How do you get a small protein to grip a surface that is part grease, part charge and part bare backbone? That is the problem posed by our target, an SRPBCC family protein from Mycobacteroides. The site combines a helix, where an arginine sits among hydrophobic side chains, with neighbouring loops.

Here is the target: MARIVWEFRQPREKVWMAIMNAELWPVGFVDFSPTAGAKFRSKLIPTAGTNYTGTLLCEVLEAVDFQSLSVRIYAQRRGAPPTLWEIRSELTDKDTGGTSAVMNVYGTNADEPEERILLNILGAVTRWIYGRAEKDLGSADSESAAQ

And here is our starting minibinder, 94 residues long: DDDDDKVLVFYVDGGNKSIVIIYKYRNKKALVIIIDDDDDDILAVFEVNVKADDDADDDDVVAFILISVPKQLAALLNDDGDGDVDVDVDVDVN

This is the structural model for those sequences.
């Protein structure tokens, strides 16, 4: 199981809107919607040095606006069983008025070297998305304070 | 479905650092994300402009980006920069 935590100063609704904007993600997806039952897929994103074909097939299993999203991911490999994960992203209010963002990945197998590579990629992408959201939201707060 | 949006993703084990690279074929730019494995936190983020011939293969692109990453990380750490750095990388493959 892998877990990422990120702390934001902004409220959940602003954080959600910043991180669920798939147009800003560093890899492309088609048909993403944070709506239960939505099926979406990656554009072609092969991973060098692995047997991953480059298409991730995804389904939103559960979605609660501004609060949580669960996504099933199938990552197909040439000549090997696919990687099957469930990603669960949650936003919770902090007592200080900000937001705690947590992402967990379920169904990981530590004995699979290629899966560890894909997991590190997911982790870096997720941290990039959170970091950009924090930067964008922080810039918006500073602009409002200056006016 | 369109090859215009194709990327190449790769991972480098840097010992106590994890390095993820997302290379976009269309604009020949690589997004480099460096994670400190001890803190599980972003150490650096930067883009590399990859000057490559249109017929450069994936292995040649990877090799040239990997040469650039240690130099750019060292420069960022010495400069106390925020990691918003554009860097040109020439990829010359025959």
């Amino acid at each position: 199981m892998a877990r990422i935590v990120w702390e934001f100063r902004q409220p959940r609704e602003k954080v959600w809107m910043a991180i669920m904007n798939a147009e800003l993600w560093p890899v492309g997806f088609v048909d993403f919607s944070p709506t239960a039952g939505a099926k979406f897929r990656s554009k072609l994103i092969p991973t060098a040095g692995t047997n991953y074909t480059g298409t991730l097939l995804c389904e939103v299993l559960e979605a609660v606006d501004f609060q949580s999203l669960s996504v099933r991911i199938y990552a197909q490999r040439r000549g090997a069983p696919p990687t099957l994960w469930e990603i669960r992203s949650e936003l919770t209010d902090k007592d200080t008025g900000g937001t705690s963002a947590v992402m967990n990945v379920y169904g990981t197998n530590a004995d699979e070297p290629e899966e560890r590579i894909l997991l590190n990629i997911l982790g870096a992408v997720t941290r990039w998305i959170y970091g950009r959201a924090e930067k964008d939201l922080g810039s918006a707060d500073s602009e409002s304070a200056a006016q | 479905d369109d090859d215009d949006d194709k990327v190449l993703v790769f991972y480098v084990d840097g010992g106590n650092k994890s390095i993820v690279i997302i290379y976009k074929y269309r604009n020949k730019k690589a997004l480099v994300i460096i994670i400190d494995d001890d803190d599980d936190d972003i150490l650096a983020v930067f883009e590399v402009n990859v000057k490559a011939d249109d017929d450069a293969d994936d292995d040649d692109v990877v090799a040239f980006i990997l040469i650039s990453v240690p130099k750019q990380l060292a420069a960022l750490l010495n400069d106390d920069g925020d990691g918003d750095v554009d860097v040109d990388v020439d990829v010359d493959v025959n």

Every structure and outcome here is computed, and none is measured by experiment. At each step, a script edits the best design so far, which we'll call the template. Edited residues always belong to the binder.

## Step 1: Strands one and three

We begin with Val9→Ala + Ile35→Glu. Val9, on the first strand, makes backbone hydrogen bonds with the target's Pro46 and Ala48 and touches its Ile121. Ile35, on the third, rests against target Ala124 and Arg127.

The modelled interface deteriorates, so we keep the starting design. Yet both positions retain their partners, and Glu35 and the binder's Asp40 gain salt bridges to Arg127. The contacts don't explain this result.

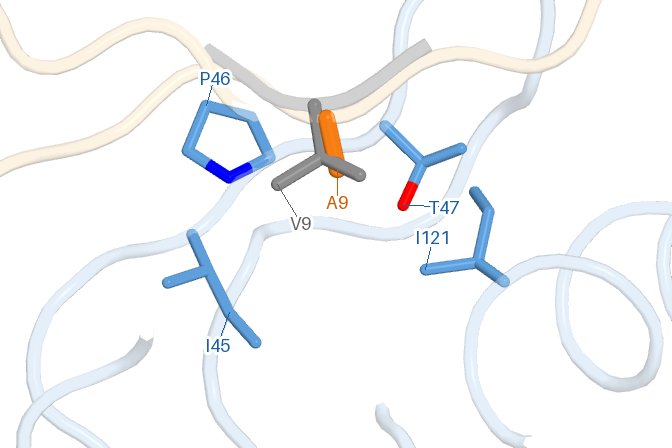
Val9→Ala, with the old side chain gray, the new one orange, and target Ile45, Pro46, Thr47 and Ile121 blue. Here and below, any dashes link polar atoms that lie close in one sampled model; some don't hold up in repeat predictions, and the text doesn't count them.

## Step 2: Longer side chains

Next comes Val7→Ile + Val20→Phe + Asp40→Glu. On the target, first-strand Val7 touches Ile45, second-strand Val20 meets Ile121 and Ala124, and the loop backbone of Asp40 hydrogen-bonds to Arg127.

These edits are predicted to weaken binding sharply, and we drop them. The binder cannot be placed reliably. Phenylalanine may crowd the helix, but we can't single it out.

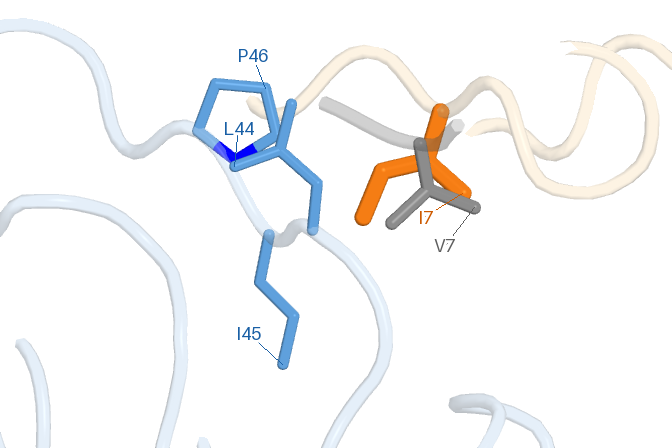
Val7→Ile beside target Leu44, Ile45 and Pro46.

## Step 3: A ring, an acid and an amide

Now try Val7→Tyr + Ile35→Glu + Asp41→Asn. Val7 touches target Ile45, Ile35 lies against Ala124 and Arg127, and loop residue Asp41 only grazes the target's Trp6 and Arg127.

The modelled interface improves, and this becomes our template. Tyr7 keeps Ile45 and reaches target Val27, Gly28 and Lys43. It hydrogen-bonds to the backbone of Gly28, while its own backbone pairs with target Leu44. Glu35 and Asp40 form salt bridges with Arg127, Asn41 has no lasting contact, and binder Ile22 loses Val27.

Those salt bridges also appeared in step 1, so tyrosine, with a ring to cover the loops and a hydroxyl to bond with them, is a plausible contributor, though it isn't tested alone.

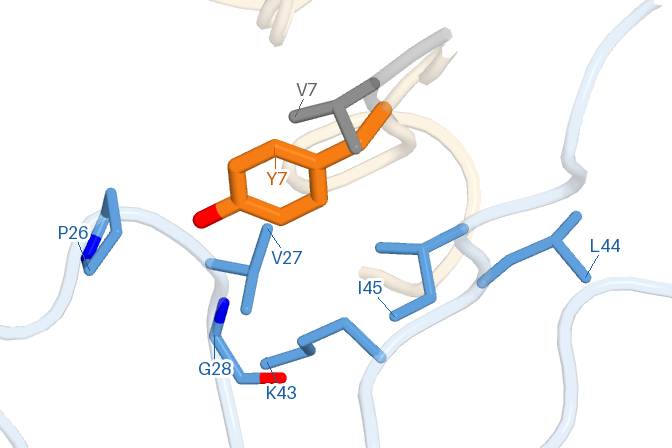
Val7→Tyr among target Val27, Gly28, Lys43, Leu44 and Ile45.

## Step 4: Facing the helix

Consider Val20→Leu + Glu35→Trp + Val45→Leu. Val20 sits against target Ile121 and Ala124, Glu35 touches Ala124 and pairs with Arg127, and the binder's Val45, on strand four, meets target Trp128.

The modelled interface deteriorates badly, and the template stays. There is no trustworthy pose to inspect. All three edits add bulk and one removes a charge, so crowding and a lost salt bridge are reasonable suspects.

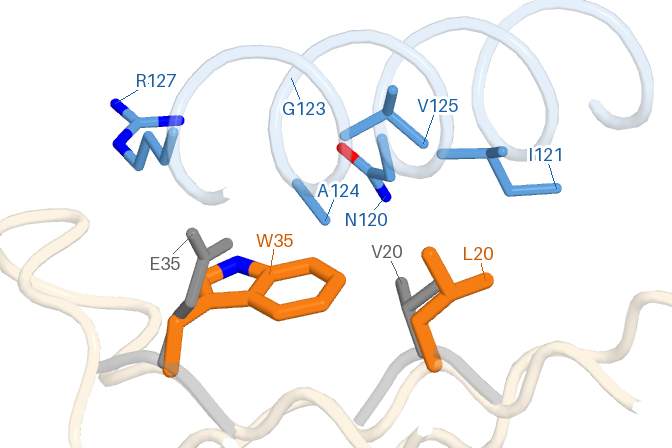
Glu35→Trp + Val20→Leu near target Ile121, Ala124 and Arg127.

## Step 5: Alanine and proline

Our next pair is Val9→Ala + Asp40→Pro. Val9 bonds to the target's loop backbone and touches its Ile121. Asp40 holds target Arg127 through both a salt bridge and a backbone hydrogen bond.

Predicted binding is essentially unchanged, so neither edit is kept. Ala9 retains its contacts and adds target Ile45, while binder Ile22 trades target Pro26 for Val27, Ile45 and Val125. Pro40 keeps only the backbone bond. Gains and losses may cancel, or both may be small.

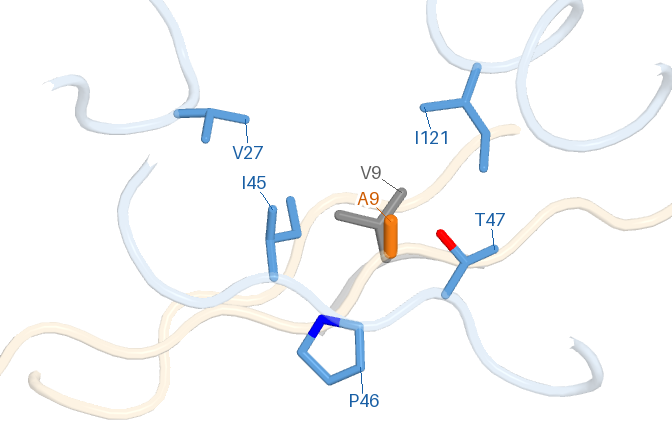
Val9→Ala with target Val27, Ile45, Pro46 and Ile121.

## Step 6: Like for like

What about Asp5→Glu + Ile22→Leu + Leu31→Phe? Asp5, in a loop, forms a salt bridge with target Lys43. Ile22, on strand two, touches target Pro26, and Leu31, on strand three, touches target Trp128.

We see a large deterioration of the modelled interface and discard the set. No dependable bound arrangement emerges. Since charge and hydrophobic character are preserved, shape probably matters at one or more of these positions.

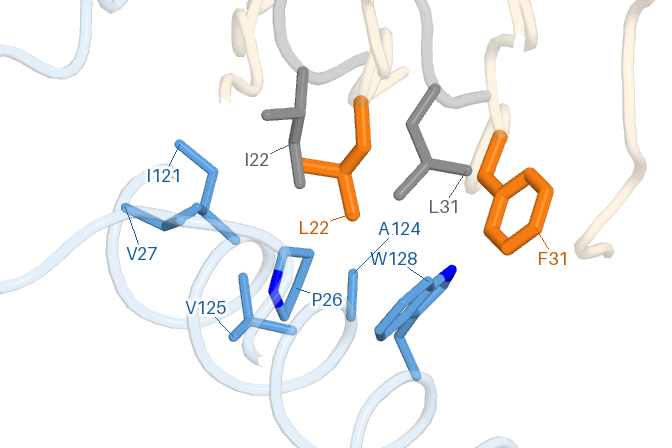
Ile22→Leu + Leu31→Phe near target Pro26, Val27, Val125 and Trp128.

## Step 7: Positions 8 and 35

Here we make Leu8→Asn + Glu35→Pro. Leu8, on the first strand, lies against target Pro46 and Ala48, and Glu35 engages target Ala124 and Arg127.

Binding is predicted to weaken greatly, so the template stands. With the pose uncertain, we can only infer why: proline removes both a charge and a backbone hydrogen-bond donor from a strand, and asparagine gives up hydrophobic surface.

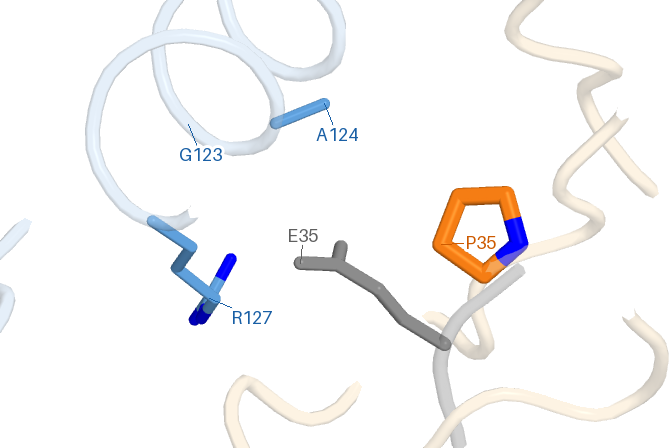
Glu35→Pro beside target Gly123, Ala124 and Arg127.

## Step 8: Lysine and alanine

Now take Asp4→Lys + Val9→Ala. Asp4, in a loop, has no persistent partner. Val9 still pairs with target Pro46 and Ala48 and touches Ile121.

The pair is predicted to strengthen binding, and both edits enter the template. Lys4 finds no steady partner either. As in step 5, Ala9 adds target Ile45, and binder Ile22 leaves target Pro26 for Val27, Ile45 and Val125.

Perhaps the smaller side chain lets the surfaces settle together, or lysine helps through overall charge. Alanine has now appeared in a loss, a draw and a gain, so any benefit seems to depend on its company.

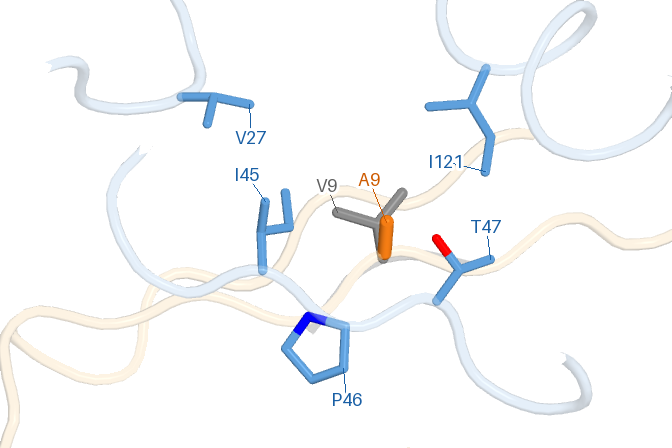
Val9→Ala amid target Val27, Ile45, Pro46 and Ile121.

## Step 9: Two loop positions

We move to Lys6→Arg + Asn16→Gly. Lys6 leans on target Leu44, while Asn16 makes no regular contact.

The modelled interface holds level, and we leave the template alone. Arg6 still touches Leu44, and Gly16 stays uninvolved. Presumably either long, basic side chain can supply that contact.

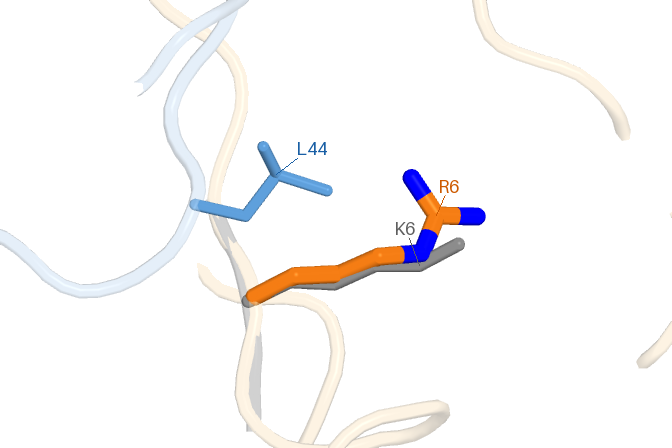
Lys6→Arg next to target Leu44.

## Step 10: Along the first strand

This time it's Leu8→Ile + Ala9→Gly + Tyr11→Lys. Leu8 and Ala9 run alongside target Pro46 and Ala48, with Ala9 also touching Ile45 and Ile121. Tyr11 covers Ile117, Asn120 and Ile121 on the target helix.

The modelled interface deteriorates severely, leaving no credible pose, and nothing is kept. Glycine may loosen the strand, and lysine would put a charge where a ring covered two isoleucines.

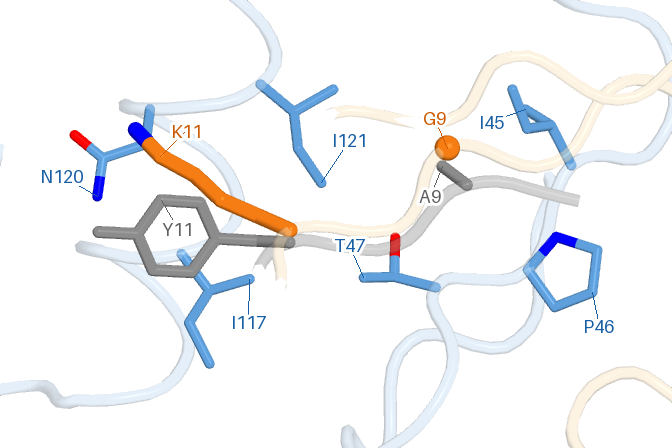
Ala9→Gly + Tyr11→Lys, laid onto the template's pose, near target Ile45, Ile117, Asn120 and Ile121.

## Step 11: The fourth strand

Look now at Leu43→Gln + Val45→Pro. The binder's Leu43 has no consistent target contact, and its Val45 touches target Trp128.

The prediction is a steep weakening of binding, so we pass. The binder's position is unresolved. Proline may disrupt the strand, and glutamine could disturb the binder's own hydrophobic packing.

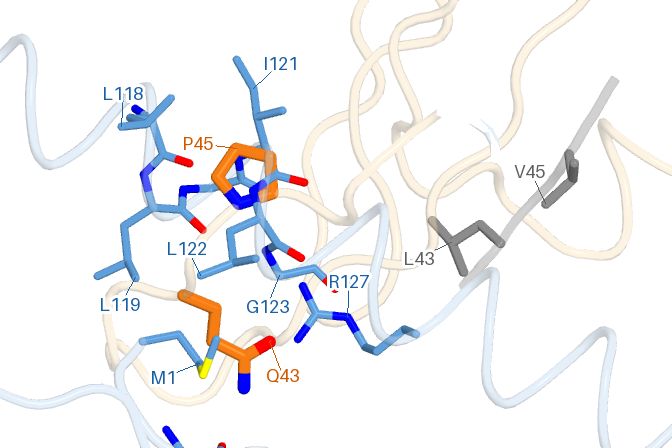
Val45→Pro + Leu43→Gln, overlaid on the template's pose, with target residues including Asn120, Ile121 and Arg127.

## Step 12: A strand and flanking loops

Then comes Asp37→Leu + Val45→Pro + Asp53→Ser. Neither loop aspartate steadily touches the target, while Val45 meets its Trp128.

Again the modelled interface deteriorates heavily, with no reliable placement, and the template is retained. Pro45 is common to this step and the previous one, which adds suspicion without isolating it.

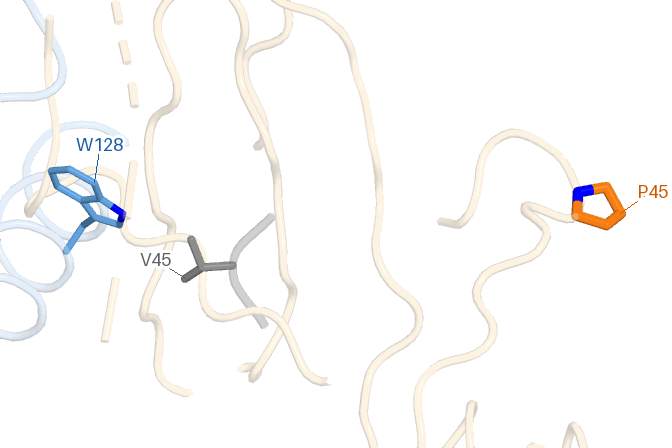
Val45→Pro, superimposed on the template's pose, beside target Trp128.

## Step 13: Two isoleucines and a valine

Suppose we make Ile33→Val + Ile42→Glu + Val91→Ala. Ile33, on strand three, touches target Ala124 and Trp128. In the loops, Ile42 rests on target Arg127, and Val91 has no stable partner.

Together they are predicted to weaken binding drastically, and we set them aside. No convincing complex emerges. Valine may leave a gap near Trp128, and another acid beside Arg127 may be a poor exchange for hydrophobic contact.

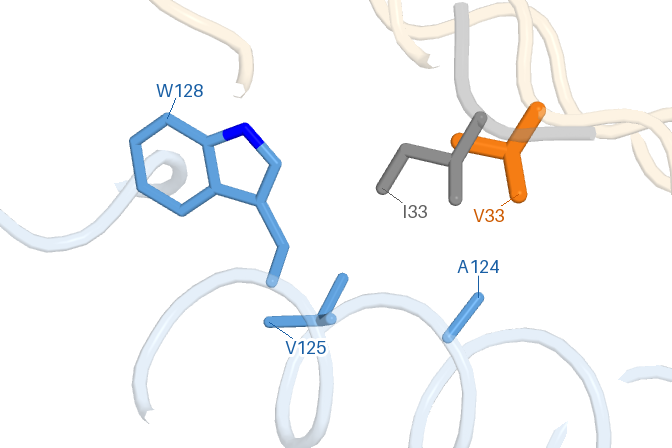
Ile33→Val, placed on the template's pose, with target Ala124, Val125 and Trp128.

## Step 14: One proline in, one out

Next is Asp40→Pro + Pro70→Ala. Asp40 has its salt bridge and backbone bond to target Arg127. Pro70, in the binder's helix, makes no sustained contact.

The modelled interface is much the same, so the template is unchanged. Pro40 merely brushes Arg127, while binder Tyr11 gains a hydrogen bond to target Asn120. Alongside step 5, this suggests that Asp40's salt bridge is dispensable, perhaps because Glu35 also pairs with the arginine.

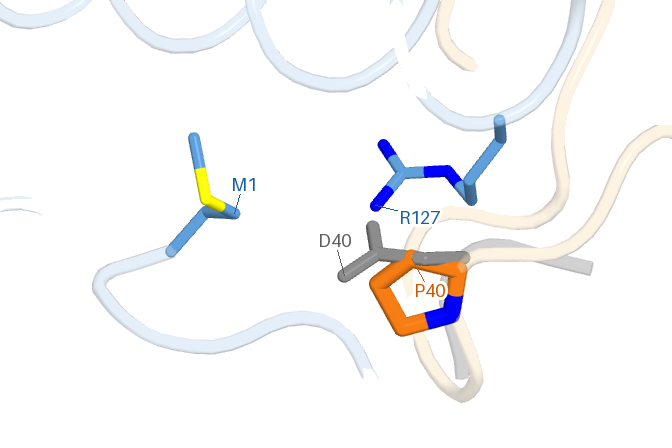
Asp40→Pro with target Met1 and Arg127.

## Step 15: Positions 9, 33 and 35

Now consider Ala9→Ile + Ile33→Val + Glu35→Ser. On the target, Ala9 touches Ile45 and Ile121, Ile33 meets Ala124 and Trp128, and Glu35 pairs with Arg127.

Predicted binding weakens by a wide margin, and the edits are dropped. Without a believable pose, we have several candidates: crowding at position 9, the lost charge at 35, and thinner packing from Val33, which also featured in step 13.

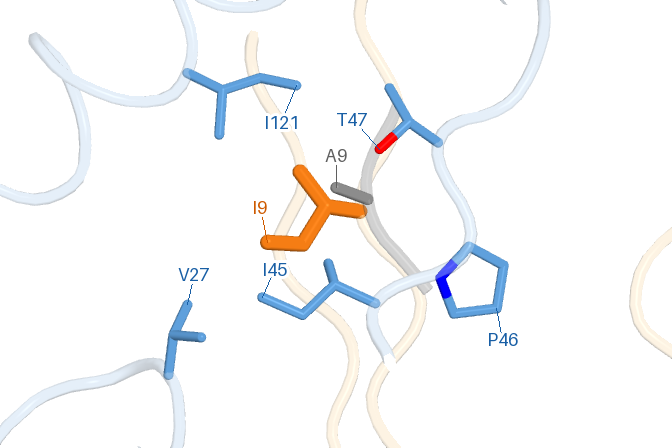
Ala9→Ile among target Val27, Ile45, Pro46 and Ile121.

## What the target asks for

Our best design is the template from step 8, carrying Asp4→Lys + Val7→Tyr + Val9→Ala + Ile35→Glu + Asp41→Asn. Its interface is modelled with confidence and improves on the start.

Here is its sequence: DDDKDKYLAFYVDGGNKSIVIIYKYRNKKALVIIEDDDDDNILAVFEVNVKADDDADDDDVVAFILISVPKQLAALLNDDGDGDVDVDVDVDVN

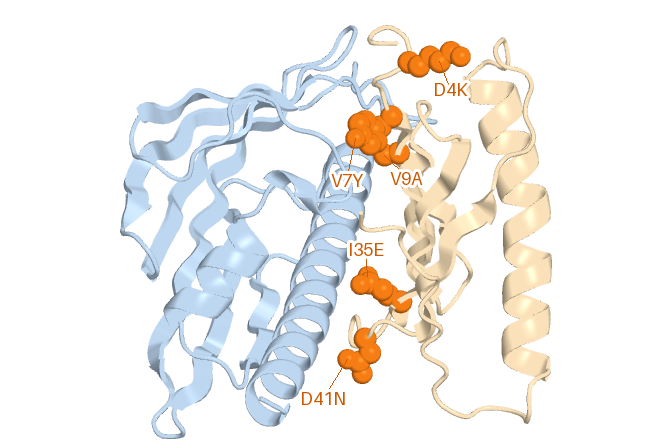
The final complex, with the target pale blue, the binder pale orange, and side chains that differ from the start as orange spheres.

So what do the predictions favor? They favor a first strand that pairs with the target backbone at Leu44, Pro46 and Ala48. On that strand, the best design has a hydrogen-bonding aromatic at 7, leucine at 8, a small alanine at 9, and tyrosine at 11 over the helix's isoleucines.

They also favor keeping the binder's aliphatic Val20, Ile22, Leu31, Ile33 and Val45 against the target's Ile121, Ala124, Val125 and Trp128. Target Arg127 is met by an acid at 35 and a hydrophobic side chain at 42, although salt bridges alone guarantee no gain. Binder loop positions 6 and 40 look more forgiving.

Because the edits came in groups, the warnings are inferences. The predictions argue against enlarging position 20, trimming 33, reshaping 22 and 31 together, placing charges at 11 or 42, and putting proline or glycine into the contacting strands.